# Interface mutations in a nanobody against 5-carboxymethyl-2-hydroxymuconate isomerase

The target is 5-carboxymethyl-2-hydroxymuconate isomerase from Chitinimonas.

Target sequence: MPHITLEYSDNLPDQPDFRALFAELHQALVSLGDVQVNDIKSRAIKLTDWYAGDGNPRHAFVHLKLYFINRRTDEFKRRALAVMQPIVAAHYATSLNERDCQLCFELVDIQGDYYAKIVSN

Starting nanobody sequence: EVQLLESGGGEVQPGGSLRLSCAASGFTLSDYWMSWYRQAPGKQREWVSIILDTGYTIYAESVKGRFTISRDNAKNTLYLQMSSLRAEDTAVYYCARYGEGYFVFKPSYYDYWGQGTLVTVKP

Co-folded model of the target and the binder:
Amino acid sequence: MPHITLEYSDNLPDQPDFRALFAELHQALVSLGDVQVNDIKSRAIKLTDWYAGDGNPRHAFVHLKLYFINRRTDEFKRRALAVMQPIVAAHYATSLNERDCQLCFELVDIQGDYYAKIVSN
Amino acid sequence: EVQLLESGGGEVQPGGSLRLSCAASGFTLSDYWMSWYRQAPGKQREWVSIILDTGYTIYAESVKGRFTISRDNAKNTLYLQMSSLRAEDTAVYYCARYGEGYFVFKPSYYDYWGQGTLVTVKP
Repeated sequence: MPHITLEYSDNLPDQPDFRALFAELHQALVSLGDVQVNDIKSRAIKLTDWYAGDGNPRHAFVHLKLYFINRRTDEFKRRALAVMQPIVAAHYATSLNERDCQLCFELVDIQGDYYAKIVSN
Repeated sequence: EVQLLESGGGEVQPGGSLRLSCAASGFTLSDYWMSWYRQAPGKQREWVSIILDTGYTIYAESVKGRFTISRDNAKNTLYLQMSSLRAEDTAVYYCARYGEGYFVFKPSYYDYWGQGTLVTVKP
């Protein structure tokens, strides 16, 4: 833990190098302190069935969910949300300019008592 | 008293370079997140770059690869090295200290601002 899920509408002109995007996000999170790079898992999900607002075809979106075990301070959570935004915005710069595009960021607290992980030997 | 003083602005030809400085007093610059912003005539302030207290740096896409944010902790001074300047880089440049919040692009989350220094890239 942490986990990153990035969902995106399939009408965006940007095609990010997701390996590069996630590597940057992982380093930014590690730079906040008390985050181990090898604990972070990230995935991107292309959406083919979606609807935004009033259905105008220029509407587009990216939704990033960052999952943390609920043991972080509010200050840490706010800094985590803040640091990821410019990184994602840089990878979607054309989409922000050419569409009615929204980049949405959400931190999701996970109850530590309901999260389990098995690690290989 | 916290103060931020920018300097180093001026006129430059396209493709030229400038280094902006922001002298901080009343606090230790390396304990805080510090940003550069710019404001072109008739536009809202636009975030340019941030350096975290850990030294990690992030850039707006429009300046990535051309601008470098840095600091000199002994001089308590923030820098913006600008290269390959373009007409669209013409703006008043501000340094700002990040206070609290969850959004680095929101100016109201910055608790202190410099007065700005004008950069003009001639057409």

All structures and effects on binding are computational predictions, not measurements.

## The CDR loops against the target helices

The first step combines W to Y at position 33, G to I at position 101 and Y to I at position 102, numbered sequentially along the binder. In sum, the prediction is a large setback. In the starting design, W33 of CDR1 rests against target L32, R79 and A82. In CDR3, G101 grazes the target, while Y102 lies against target R78 and L81 and makes a backbone hydrogen bond to Q85. The variant has no reliable pose, and no single mutation can be blamed. The starting design remains the reference, the best design so far.

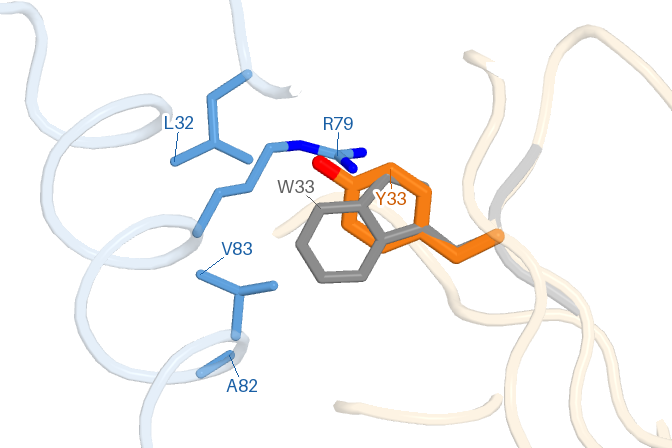
W to Y at position 33, overlaid on the reference pose, with the old side chain gray, the new one orange and target L32, R79, A82 and V83 blue. Dashes in these pictures mark polar contacts in a single prediction; a bond that most other predictions lack is treated as absent in the text.

Modeled next is L to Y at position 52 in CDR2, which appears to impair binding. The leucine only brushes target S31, L32 and V83, whereas the tyrosine presses on V83 and hydrogen-bonds to its backbone. Binder D53 also gains a salt bridge to target R79. However, binder W33, T54 and E100 lose their links to target L32, S31 and R78, respectively, suggesting that the ring fits at its neighbors' expense.

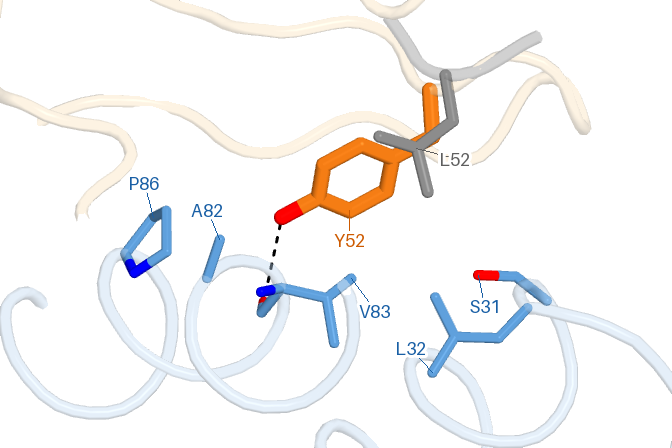
L to Y at position 52, with target S31, L32, A82, V83 and P86.

G to H at position 99 in CDR3 is flagged as possibly neutral for predicted affinity. The glycine hardly reaches target R79, and the histidine finds no lasting partner. The salt bridge from binder E100 to target R78 disappears without evident cost, so it may contribute little.

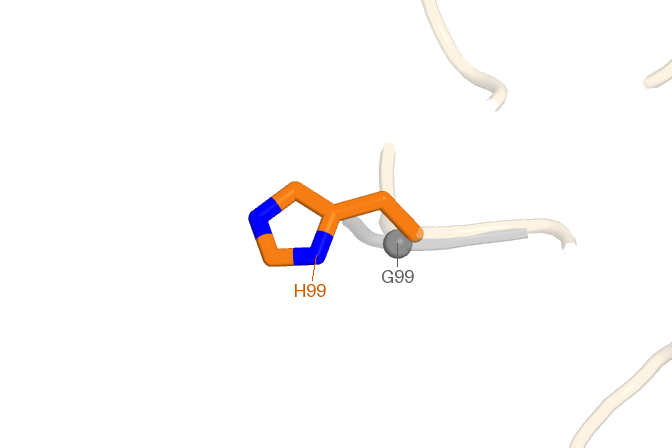
G to H at position 99, with no target residue near enough to draw.

After W to Y at position 33, T to Q at position 54 and V to Y at position 104, predicted binding is far worse than that of the reference. Originally, T54 hydrogen-bonds to the backbone of target S31, and V104 sits against target A82 and P86. Larger side chains could crowd both sites, but the variant cannot be placed with confidence, and their effects cannot be separated from the loss of W33.

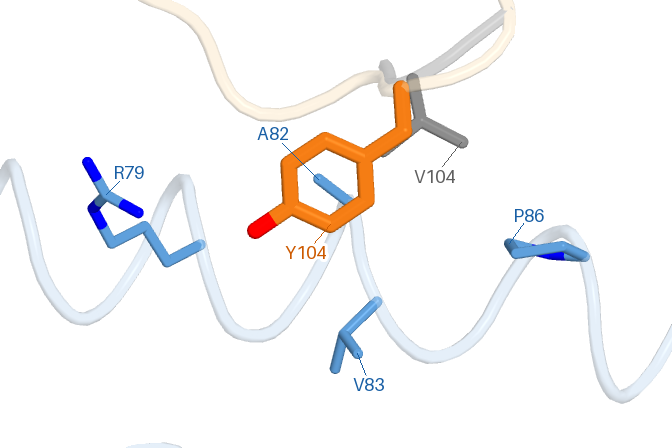
V to Y at position 104, overlaid on the reference pose, with target R79, A82, V83 and P86.

## The surface around target V83 and P86

The variant with I to L at position 58 in CDR2 shows essentially no change in computed affinity. Isoleucine touches target P86 and I87; leucine keeps only I87, and framework residue E61 loses target A93. An equally large aliphatic side chain seems an adequate substitute, and the reference stands.

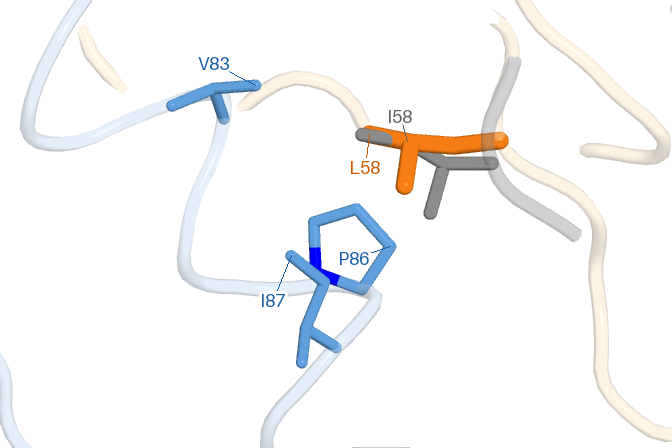
I to L at position 58, with target V83, P86 and I87.

For F to Q at position 105 in CDR3, the predicted result is an improvement. The phenylalanine spans target Q85, P86 and A89, while the glutamine touches only P86. Elsewhere, binder W33, L52 and I58 all gain contact with target V83, although the E100 salt bridge is lost. Removing the rigid ring may let the binder settle more closely around this hydrophobic valine. The mutation is carried forward in a new reference.

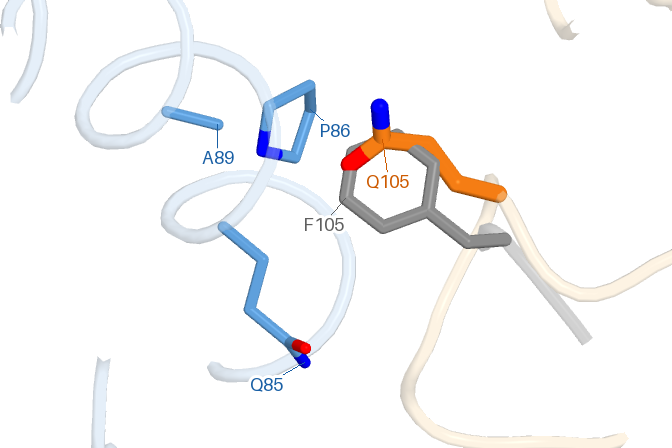
F to Q at position 105, with target Q85, P86 and A89.

The next model combines W to Y at position 33, Y to N at position 98 and V to I at position 104, and it appears to impair binding severely. In the reference, Y98 skims target A82, which binder W33 and V104 both contact. No dependable pose emerges to explain the loss. Every variant with Y33 has fared this badly, but always alongside other mutations.

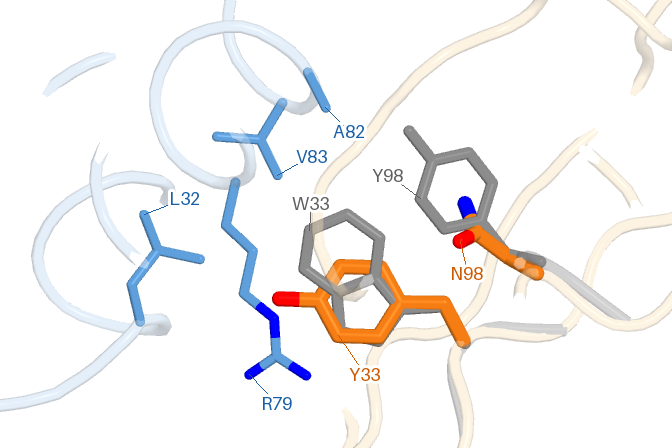
W to Y at position 33 and Y to N at position 98, overlaid on the reference pose, with target L32, R79, A82 and V83.

On its own, W to I at position 33 is flagged for a large predicted loss of affinity. The tryptophan covers target L32, R79, A82 and V83, and with isoleucine no credible pose remains. Hydrophobicity alone therefore seems insufficient: the broad indole ring is probably needed to span these residues.

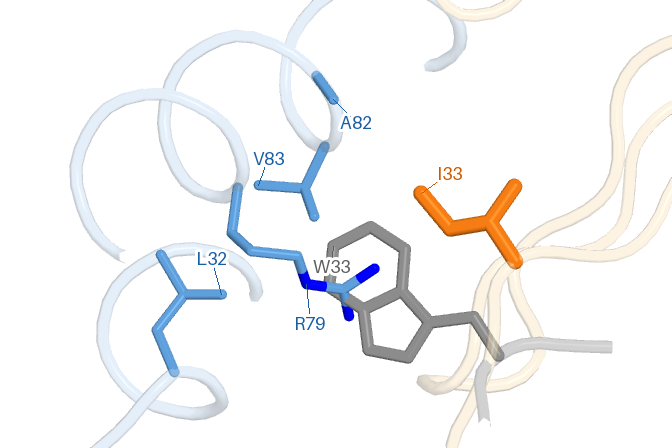
W to I at position 33, with target L32, R79, A82 and V83.

Predicted binding after I to V at position 58 is worse than that of the reference. Valine, one carbon smaller, keeps target P86 and I87 but no longer reaches V83. Binder W33 also loses target V83, and binder Q105 loses target P86. This supports the inference that close packing around V83 matters.

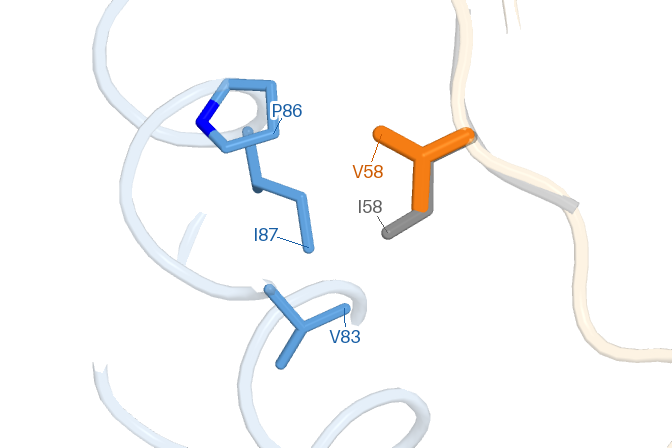
I to V at position 58, with target V83, P86 and I87.

## The contacts near target R78 and S31

The variant with G to T at position 101 shows a large loss in computed affinity. The glycine lies just within reach of target R78 and A82, and the threonine variant has no trustworthy pose. A residue with little contact can still matter, perhaps because glycine leaves room or permits an unusual backbone turn.

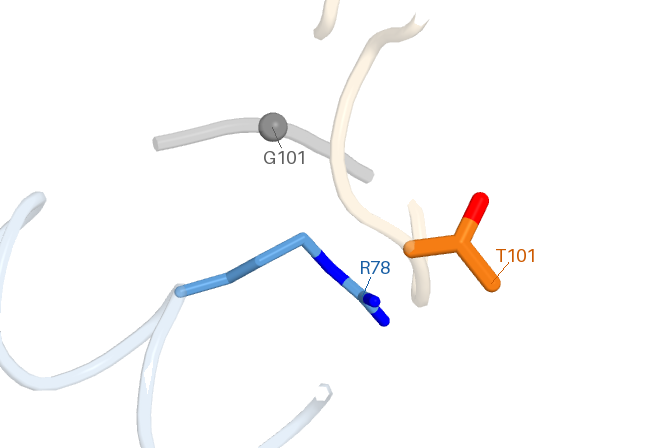
G to T at position 101, overlaid on the reference pose, with target R78.

G to M at position 101 amounts to a large predicted setback. Methionine is flexible and lacks threonine's branch near the backbone, yet the binder's placement is again uncertain. The difficulty near target R78 thus seems to come from adding a side chain, more than from its shape.

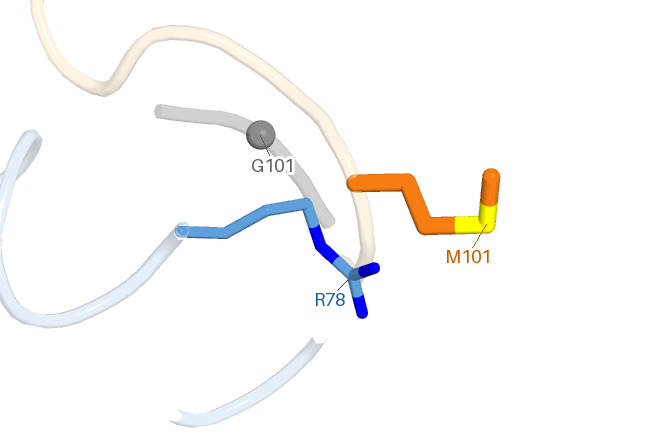
G to M at position 101, overlaid on the reference pose, with target R78.

When Y to N at position 56 in CDR2 is modeled, it appears to weaken binding greatly. The tyrosine lies across target Q27, A28 and S31, whereas asparagine retains only S31. With no other contacts changing, the likely cause is reduced coverage of this helix.

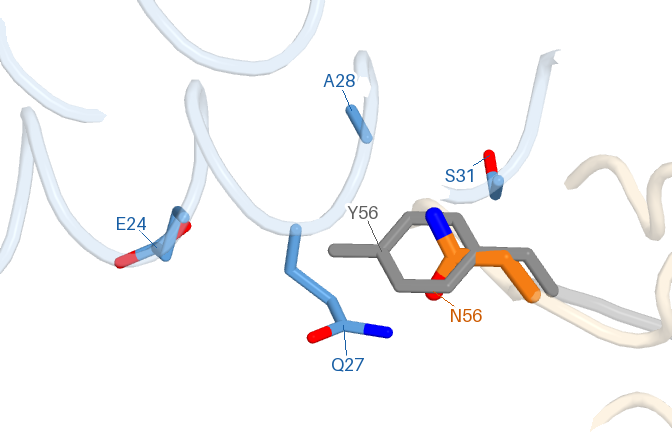
Y to N at position 56, with target E24, Q27, A28 and S31.

Together, Y to S at position 56, G to E at position 101 and F to T at position 103 are flagged for a predicted affinity loss. S56 gives up target Q27 and A28 but touches S31 and hydrogen-bonds to its backbone. E101 has no stable partner, and T103 scarcely reaches target Q85, on which F103 rests.

The pose also shifts. Framework Q44 meets target A93 and N97, framework W47 moves from target P86 to I87, and binder L52 and T54 lose their links to target V83 and S31. This rearrangement might explain why the loss is milder than for the single mutations at positions 56 and 101.

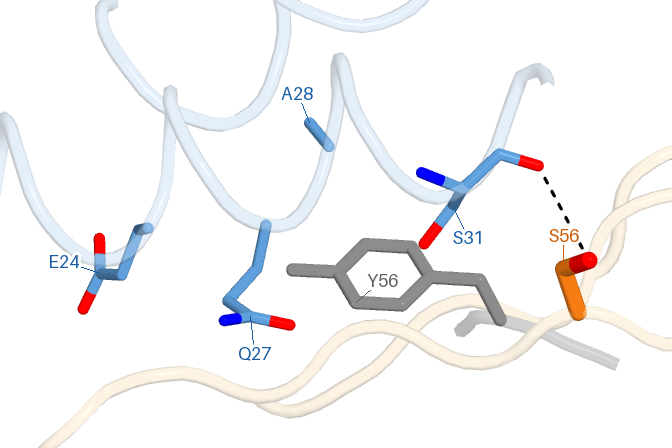
Y to S at position 56, with target E24, Q27, A28 and S31.

## CDR3 at target Q85, and the CDR2 loop

With F to D at position 103, predicted binding is better than that of the reference. Both side chains lie against target Q85, so the contacts do not explain the gain. A small charged group may simply suit this polar neighbor better than a phenyl ring does. The new reference carries D103 as well as Q105.

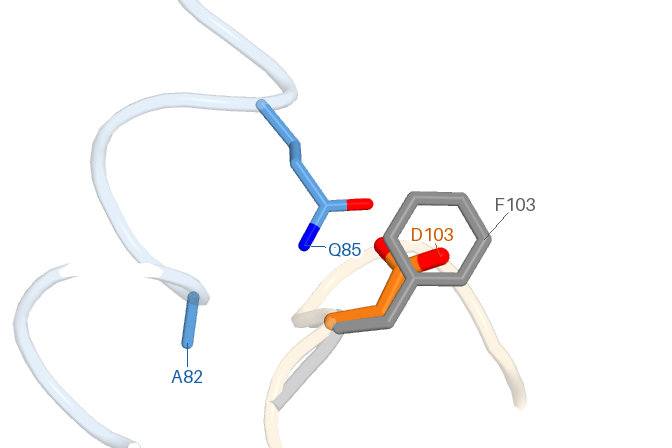
F to D at position 103, with target A82 and Q85.

The variant combining L to R at position 52, Y to E at position 98 and G to E at position 101 shows a large loss in computed affinity. It puts charges where the reference meets hydrophobic target V83 and brushes A82, and it yields no reliable pose. Burying charge is costly, but removal of the glycine could also account for the result.

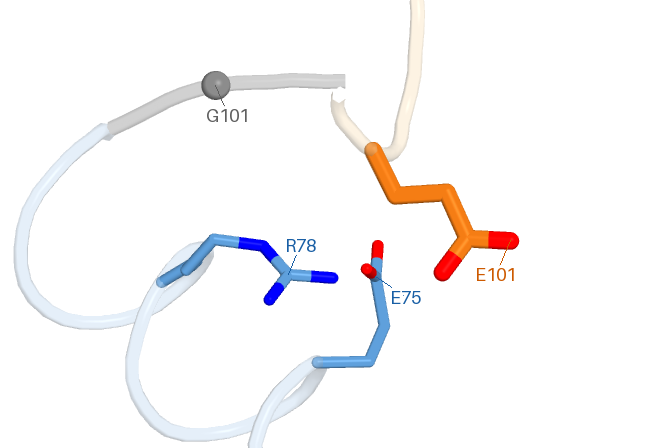
G to E at position 101, overlaid on the reference pose, with target E75 and R78.

Modeled together, L to F at position 52, T to G at position 54 and D to S at position 103 appear to impair binding severely. F52 keeps contact with target V83, but binder W33 and I58 lose it, as though the ring displaces them. G54 lacks the hydroxyl that bonds to target S31, and S103 only grazes target A82 and Q85. Any of these changes may contribute.

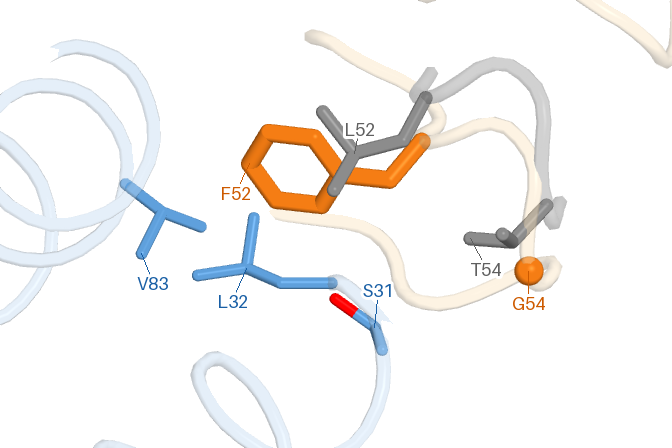
L to F at position 52 and T to G at position 54, with target S31, L32 and V83.

The step comprising D to E at position 53, T to S at position 54 and Y to V at position 102 is flagged for a predicted affinity gain. Where D53 hardly reaches target R79, the longer E53 forms a salt bridge. S54 preserves the hydrogen bond to the backbone of target S31 and also nestles against that residue. V102 retains the contacts with target R78, L81 and Q85 and adds a backbone-to-backbone hydrogen bond with A82. None of the three is tested alone, and all are carried forward.

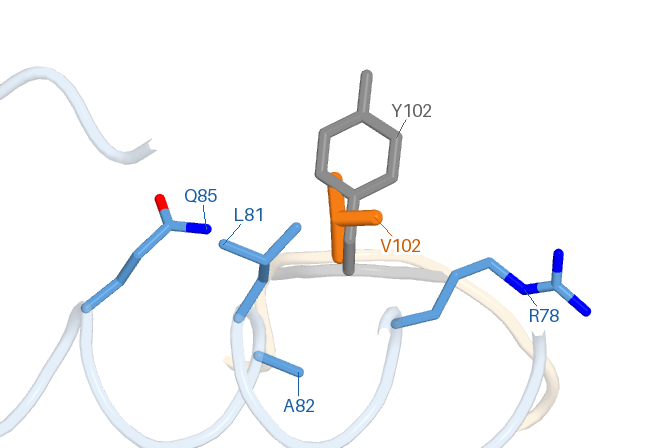
Y to V at position 102, with target R78, L81, A82 and Q85.

## The interface as a whole

The best design carries E53, S54, V102, D103 and Q105, and it is predicted to bind far better than the starting design. Its confidently modeled interface also includes the salt bridge from binder E100 to target R78 and a hydrogen bond from binder Y56 to the backbone of target E24.

Final nanobody sequence: EVQLLESGGGEVQPGGSLRLSCAASGFTLSDYWMSWYRQAPGKQREWVSIILESGYTIYAESVKGRFTISRDNAKNTLYLQMSSLRAEDTAVYYCARYGEGVDVQKPSYYDYWGQGTLVTVKP

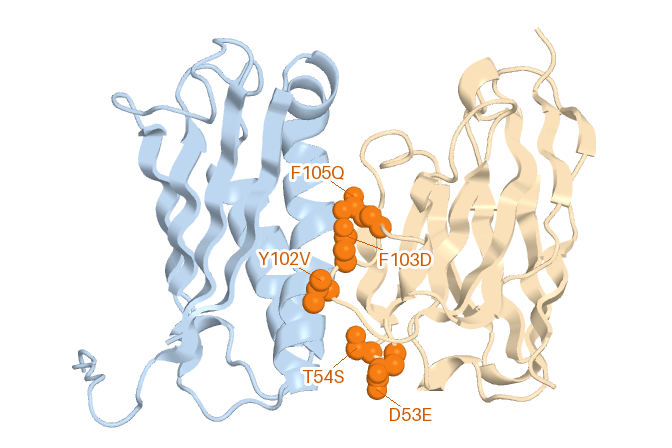
The whole final complex, with the target pale blue, the binder pale orange and side chains that differ from the start as orange spheres.

The predictions favor a binder that surrounds target V83 with tryptophan at position 33, leucine at 52 and an aliphatic residue of isoleucine's size at 58. They also favor tyrosine at 56 across target Q27, A28 and S31, and glycine at 101. Binder W47 and V104 cover target P86, though neither is varied alone.

Around this core, aspartate at 103 and glutamine at 105 are preferred to phenylalanine. Glutamate at 53 facing target R79, a small hydroxyl side chain at 54 and valine at 102 are supported as a group. The changes to avoid are smaller side chains at 33, 56 or 58, aromatic bulk at 52 and replacement of the glycine at 101.